Mutations in a nanobody designed against Metallosphaera ubiquitin

The target is ubiquitin from Metallosphaera: MVKVVLRGPLVSIFSGNEFSVKGDNLISILSKIDKRGIIVSDGRIKPGYLILVNGMDFRLLKKEVLEDSDTVDIIPINHGG

The starting nanobody, numbered sequentially like the target, is: QVQLQESGGGLVQPGGSLRLSCAASGSISDDNYMGWYRQAPGKQREPVAISLSESNLNYAEPVKGRFTISRDNAQNKVYLQMNSLKPEDTAVYYCWLVDLETIGKSWGQGTQVTVSS

In silico complex, binder last:
Amino acid sequence: MVKVVLRGPLVSIFSGNEFSVKGDNLISILSKIDKRGIIVSDGRIKPGYLILVNGMDFRLLKKEVLEDSDTVDIIPINHGG
Amino acid sequence: QVQLQESGGGLVQPGGSLRLSCAASGSISDDNYMGWYRQAPGKQREPVAISLSESNLNYAEPVKGRFTISRDNAQNKVYLQMNSLKPEDTAVYYCWLVDLETIGKSWGQGTQVTVSS
Repeated sequence: MVKVVLRGPLVSIFSGNEFSVKGDNLISILSKIDKRGIIVSDGRIKPGYLILVNGMDFRLLKKEVLEDSDTVDIIPINHGG
Repeated sequence: QVQLQESGGGLVQPGGSLRLSCAASGSISDDNYMGWYRQAPGKQREPVAISLSESNLNYAEPVKGRFTISRDNAQNKVYLQMNSLKPEDTAVYYCWLVDLETIGKSWGQGTQVTVSS
């Protein structure tokens, strides 16, 4: 199970801050908890999120397959520009 | 907003060592992820080492066993000890911080590391 940790306003929106989800693909994993399309739309993560896998920016990693030991932080970024 | 300032870069021969330092302008705690990214000419910025806390440390595969990240929350600093340096480690090294409470991300201005004969 991959551990998904929600940060900031997402905690209230999803009524929780931590989810254990079966899978090895980030979009598929997130789709299992994001039923309203707040994070994922059209098979893509919406703009305005920082995604960390084990503390490292997922978009800058060359990691394509998640493992059961992985922790994913979902962090909404609110910056004025 | 936290500002970050790197130091300790320079020119070194292959097999040599450098220690990078990053000073944060504000207090740091276990509510801050901190670490180092690097960008070589013509390449994308990539993660090197990230400290999730003083004791929870993560490394990119190419640097495991050669680089050691540490941090000192009391002095508002994070360090990168780089040993057994190779020409492929040549890059601008950026200090990086995420504040998990305020949802803020900060980058330093970068320090050049050059590994060449």

Every structure and outcome described here comes from computational prediction, and none is measured.

1. The first variant combines L to N at position 52 with Y to R at position 59, both in CDR2, and predicted affinity falls sharply. Originally, binder L52 only grazes target N54 and G55, and binder Y59 only grazes target M56. The variant cannot be placed on the target with confidence. Both mutations make this edge more polar, but such faint contacts do not explain so large a loss, and neither mutation can be singled out. The starting design remains the incumbent.

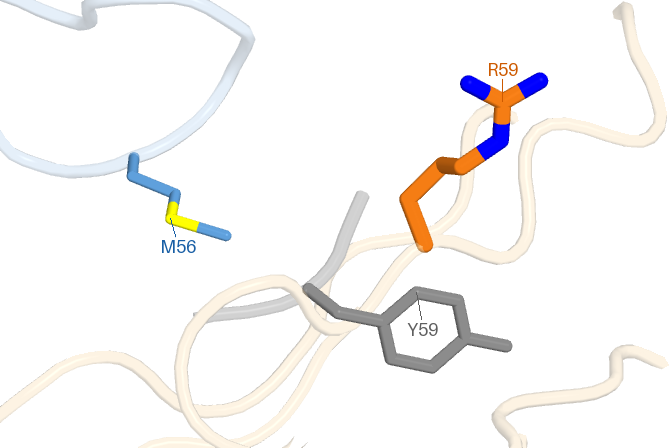
Y to R at position 59 near target M56, with the variant laid onto the earlier pose, the old side chain gray, the new one orange and target residues blue. Each close-up shows one of several predicted models, with close polar atoms joined by dashes; the text counts only contacts that most of the models share.

2. With G to E at position 104, in CDR3, predicted affinity rises. Neither residue holds a steady contact with the target, but the neighbouring binder K105 now rests against target L50. Glycine allows a backbone unusual freedom, so replacing it may settle the loop in a useful shape. This variant becomes the incumbent.

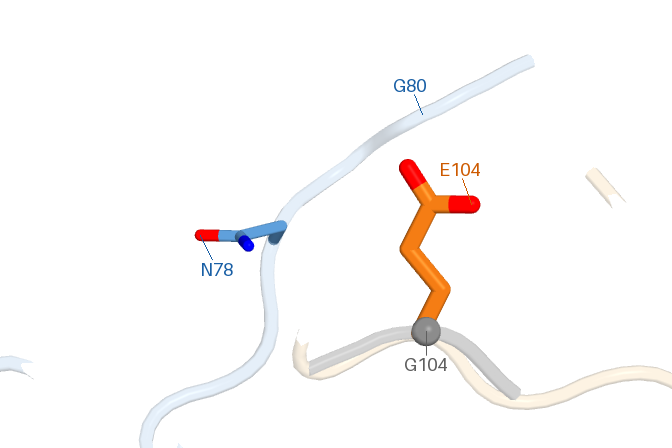
G to E at position 104, with target N78 and G80.

3. Y to L at position 59 leaves predicted affinity essentially unchanged. Leucine brushes target M56 as lightly as tyrosine does, which suggests that the aromatic ring contributes little here. The incumbent keeps Y59.

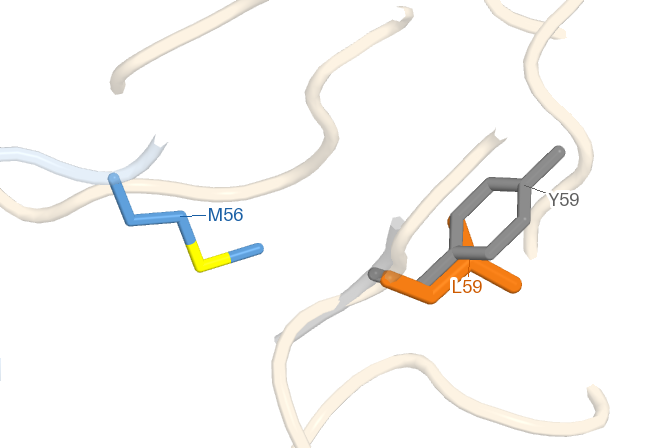
Y to L at position 59, with target M56.

4. Predicted affinity rises with T to Q at position 102, in CDR3. Neither residue engages the target steadily. Elsewhere, binder L100 comes to lie against target R7, while binder Q44 loses its hydrogen bond to the backbone of target R59. The benefit may be indirect, since removing a side chain that branches next to the backbone can let a loop adjust. Q102 is carried forward.

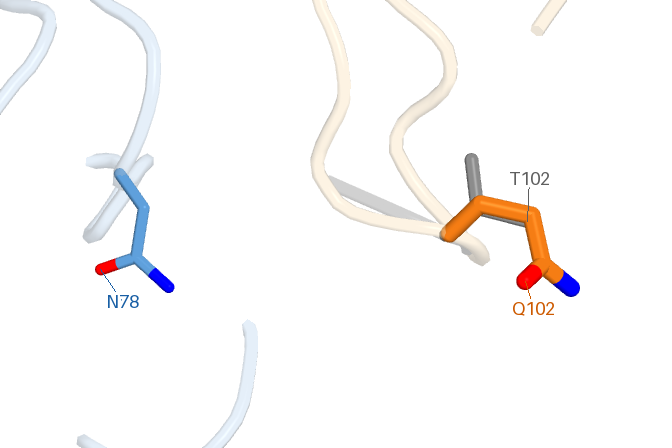
T to Q at position 102, with target N78.

5. The next mutation is I to L at position 103, and predicted affinity rises. Isoleucine lies against target G8, I75 and I77, whereas leucine sits on G8 and P76 and forms a backbone-to-backbone hydrogen bond with target N78. The backbone of binder Q102 also bonds to N78, and binder W107 meets target L60. The two isomers are similarly hydrophobic, so shape is the likely cause: leucine branches farther from the main chain and may let CDR3 align with the target's C-terminal segment. The incumbent now includes L103.

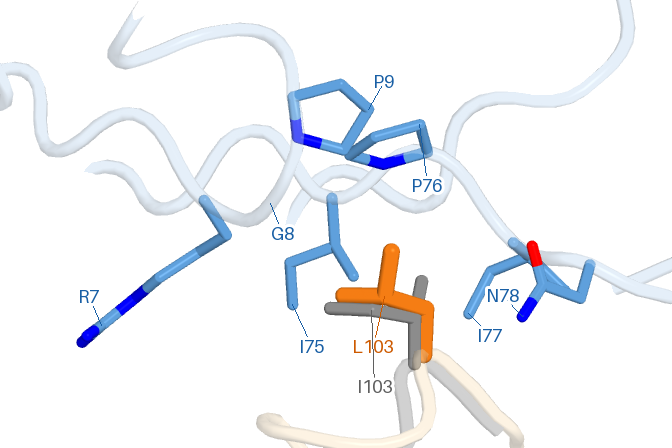
I to L at position 103, with target R7, G8, P9 and I75 through N78.

6. When K to E at position 105 reverses a charge in CDR3, predicted affinity falls. Lysine packs against target L50, while glutamate moves to target I77. The rest of the interface shifts too. Binder Y33 gains contact with target I75, binder P47 reaches target D57, and binder Y37 bonds to D57 without its former link to that residue's backbone. In CDR2, I50 leaves target G55, and N58 loses its hydrogen bond to the backbone of target N54. The new contacts apparently do not compensate for those lost, and K105 stays.

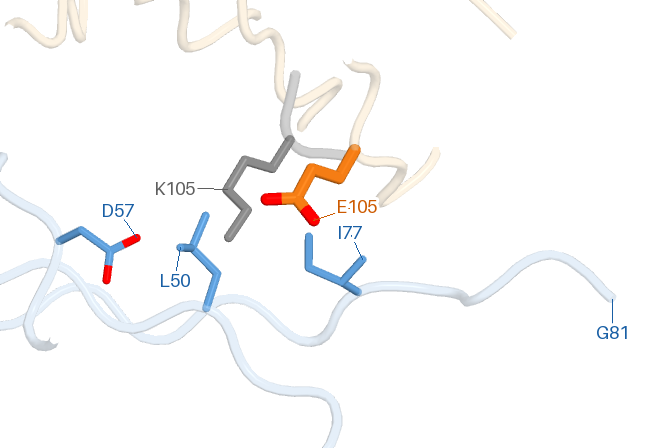
K to E at position 105, with target L50, D57, I77 and G81.

7. Predicted affinity also falls with K to S at position 105. Serine gives up target L50 and makes only glancing contact with target I77. Because it is neutral, an added negative charge cannot account for both losses at this position. Both replacements forfeit the positive charge and the packing on L50, which lysine's long hydrocarbon stem may be well suited to supply. The incumbent is unchanged.

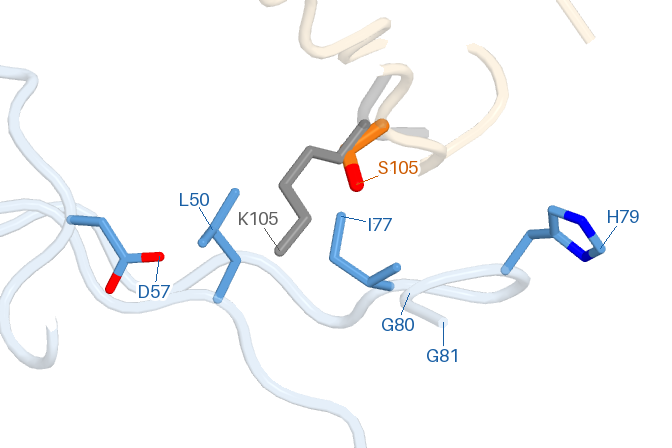
K to S at position 105, with target L50, D57, I77, H79, G80 and G81.

8. V to S at position 98, in CDR3, brings a steep fall in predicted affinity. Valine packs against target L50, a hydrophobic strand residue, and with serine the model finds no reliable binding arrangement. A small hydroxyl-bearing side chain would cover that leucine poorly, and valine may also support the loop itself. V98 is retained.

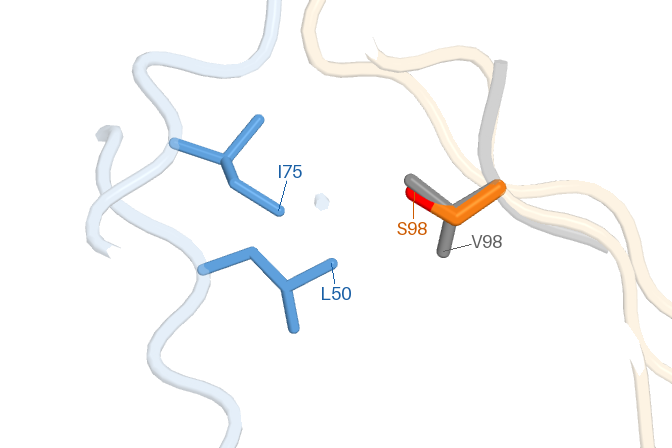
V to S at position 98 near target L50 and I75, with the variant laid onto the earlier pose.

9. After L to G at position 100, predicted affinity falls. Leucine lies against target R7 and I75, and glycine keeps no lasting contact with either. Arginine has a nonpolar stem beneath its charged tip, so these residues can offer leucine a hydrophobic surface. Lost packing, perhaps with added loop flexibility, plausibly explains the result. The incumbent keeps L100.

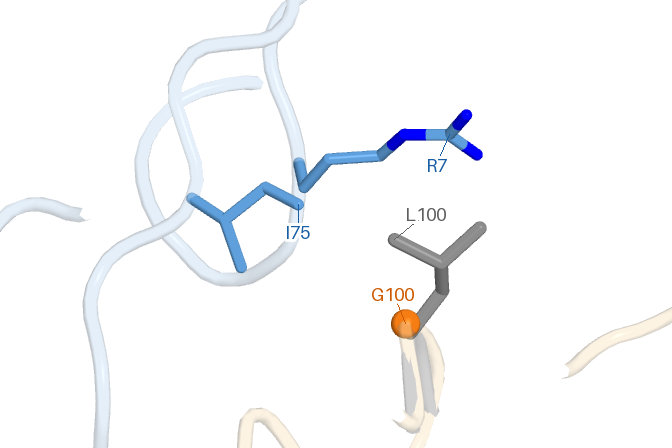
L to G at position 100, with target R7 and I75.

10. This variant pairs N to Y at position 32, in CDR1, with N to S at position 58, in CDR2, and predicted affinity rises. Position 32 has no steady target contact before or after. Binder S58 preserves the hydrogen bond that asparagine makes to the backbone of target N54, and binder L52 now packs against target G55. The shorter serine may let CDR2 sit closer, or tyrosine may influence the loops indirectly, but their contributions cannot be separated. Both mutations enter the incumbent.

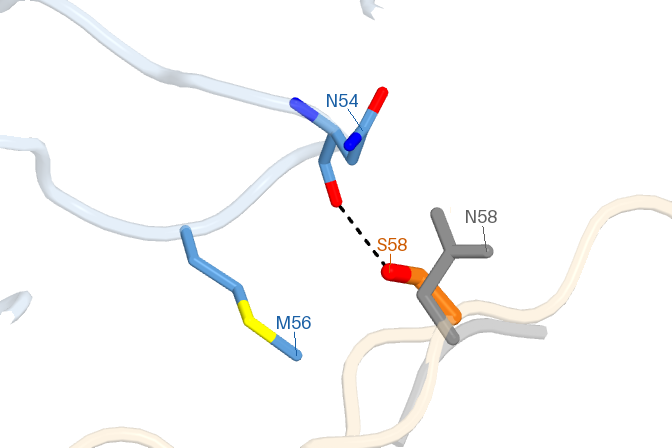
N to S at position 58, with target N54 and M56.

11. With L to E at position 103, predicted affinity falls markedly. Glutamate retains the contact with target P76 and the backbone hydrogen bond to target N78, but loses target G8. That hydrogen bond alone is evidently insufficient. A carboxylate is costly to withdraw from water, and a glycine and proline surface offers it little in return. L103 stays.

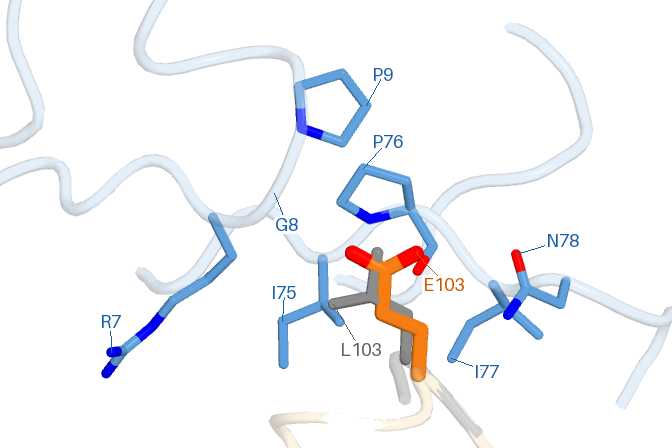
L to E at position 103, with target R7, G8, P9 and I75 through N78.

12. L to V at position 103 likewise produces a large fall in predicted affinity. Valine keeps target P76 and the backbone bond to N78, but exchanges target G8 for I75. Hydrophobicity alone therefore seems insufficient as well. Valine is shorter than leucine and, like glutamate, misses G8. Isoleucine reaches G8 but lacks the N78 bond, suggesting that leucine's advantage lies in achieving both. The incumbent stands.

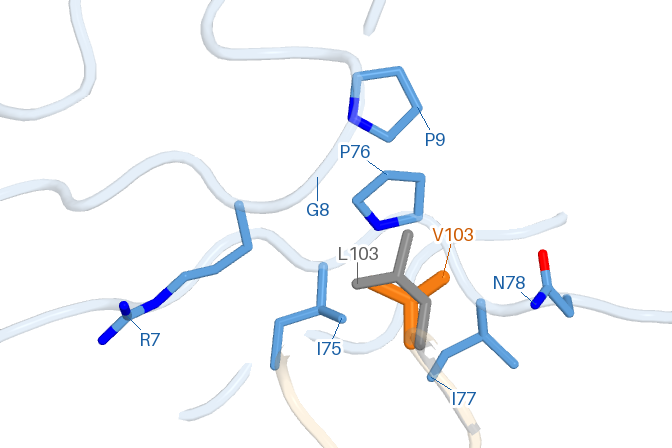
L to V at position 103, with target R7, G8, P9 and I75 through N78.

13. Predicted affinity falls steeply when L to W at position 103 is combined with E to H at position 104. Tryptophan lies on target G8 and P9, losing P76 and the backbone bond to N78. Histidine, like the glutamate it replaces, only skims target I77 and N78. The bulky indole may push the loop away from the C-terminal segment, although a contribution from histidine cannot be excluded. Neither mutation is kept.

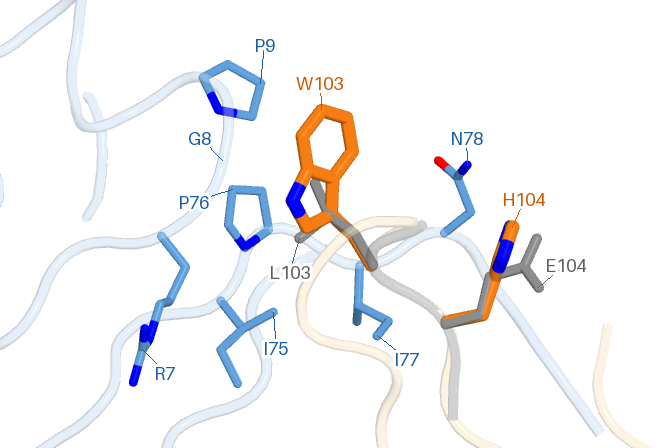
L to W at position 103 and E to H at position 104, with target R7, G8, P9 and I75 through N78.

14. The variant with I to L at position 50 and E to M at position 104 shows a large fall in predicted affinity. The new binder leucine still packs against target G55 and M56, while methionine adds only a faint touch of target G80 to those of I77 and N78. Elsewhere, binder P47 loses target L61, binder L52 loses target N54, and binder W107 loses target L60. This pattern suggests a small shift of the whole nanobody, which either mutation could cause. The incumbent retains I50 and E104.

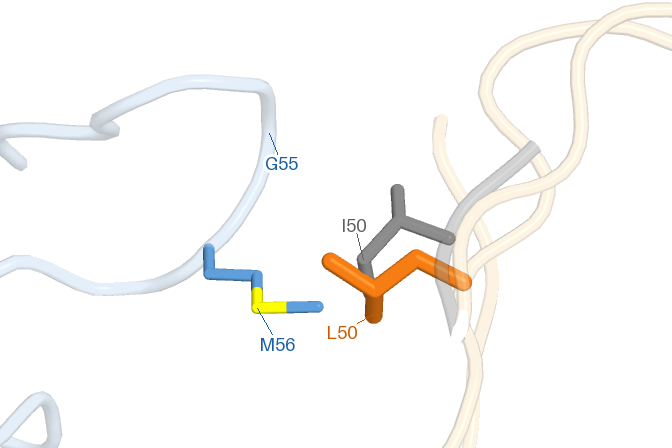
I to L at position 50, with target G55 and M56.

15. Y to K at position 33, in CDR1, makes predicted affinity fall sharply. Tyrosine hydrogen-bonds to target R7 and D73 and packs against target L52, G55 and D73. Lysine preserves only the contact with target L52 and brings its positive charge close to that of R7. Binder L52 also loses target G55. Repulsion probably compounds the loss of the ring and its hydroxyl, and Y33 stays.

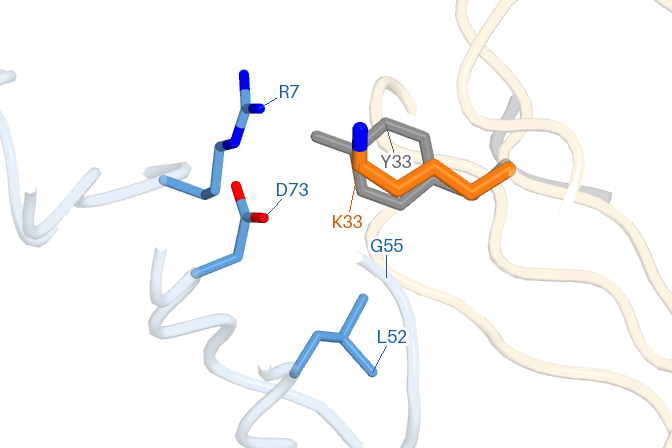
Y to K at position 33, with target R7, L52, G55 and D73.

16. For Y to G at position 33, the fall in predicted affinity is again large, and no dependable model of the complex emerges. Glycine can supply neither tyrosine's packing nor its side-chain hydrogen bonds. As it adds no charge, the result suggests that losing tyrosine is damaging even without repulsion. The incumbent is unchanged.

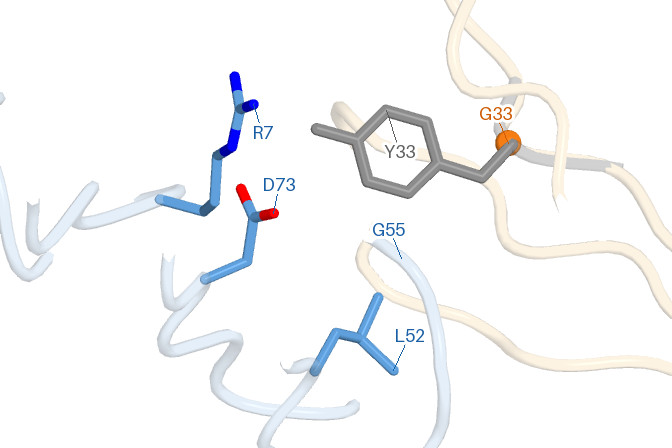
Y to G at position 33 near target R7, L52, G55 and D73, with the variant laid onto the earlier pose.

17. Predicted affinity falls heavily with Y to E at position 33, and the binder's placement is again uncertain. Glutamate could in principle pair with target R7, but it would also approach the negative D73 and cover target L52 poorly. Tyrosine probably suits this site because its neutral hydroxyl can both donate and accept hydrogen bonds, while its ring covers the adjoining nonpolar surface. Y33 is retained.

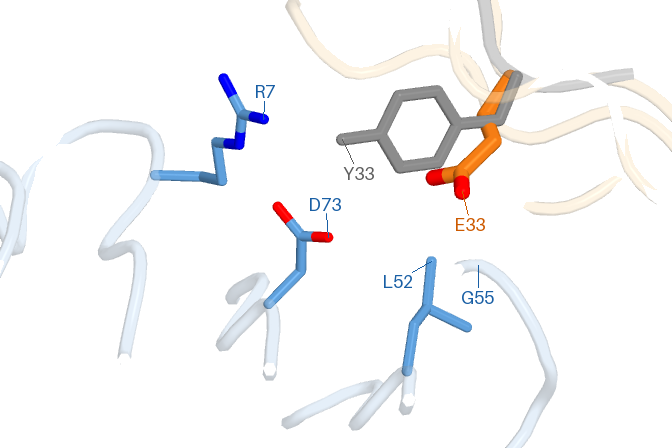
Y to E at position 33 near target R7, L52, G55 and D73, with the variant laid onto the earlier pose.

The best design overall is variant 10, which carries the new residues Y32, S58, Q102, L103 and E104. Its interface is confidently modelled, and its predicted affinity is far above that of the starting design.

Its sequence is: QVQLQESGGGLVQPGGSLRLSCAASGSISDDYYMGWYRQAPGKQREPVAISLSESNLSYAEPVKGRFTISRDNAQNKVYLQMNSLKPEDTAVYYCWLVDLEQLEKSWGQGTQVTVSS

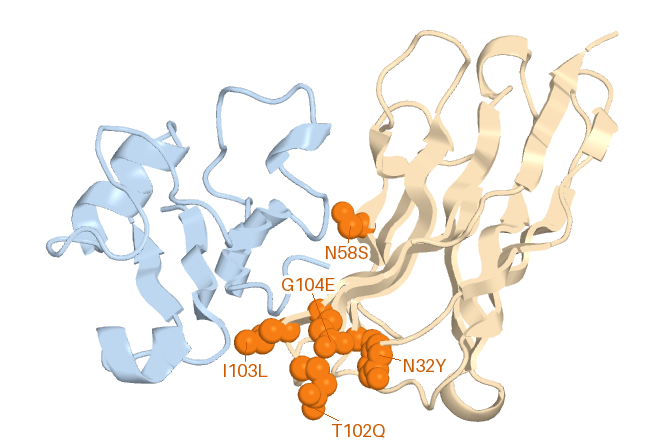
The final complex, with the target pale blue, the binder pale orange and the side chains that differ from the start as orange spheres.

Against this target, the predictions favor tyrosine at binder position 33, bridging target R7 and D73, and leucine at position 103, covering target G8 and P76 while the backbone at positions 102 and 103 bonds to N78. They also favor nonpolar cover for target L50 from binder V98. Leucine at position 100 and lysine at position 105 outperform the replacements tried, although neither is among the main contacts of the final model. Glutamate at position 104 and glutamine at position 102 appear to help indirectly.

The remaining interface is less directly tested. Binder I50, L52 and S58 meet the target's N54 to M56 loop, and W96 covers target L52. The framework residues Y37, Q44, P47 and W107 gather around target L60, with Y37 also bonding to the backbone of D57.

The predictions argue against charged residues or glycine at position 33, charged or β-branched residues at position 103, and trading the packing side chains at positions 98, 100 and 105 for smaller ones. Overall, they favor closely fitted nonpolar side chains, anchored by a bridging tyrosine and by hydrogen bonds along the backbone.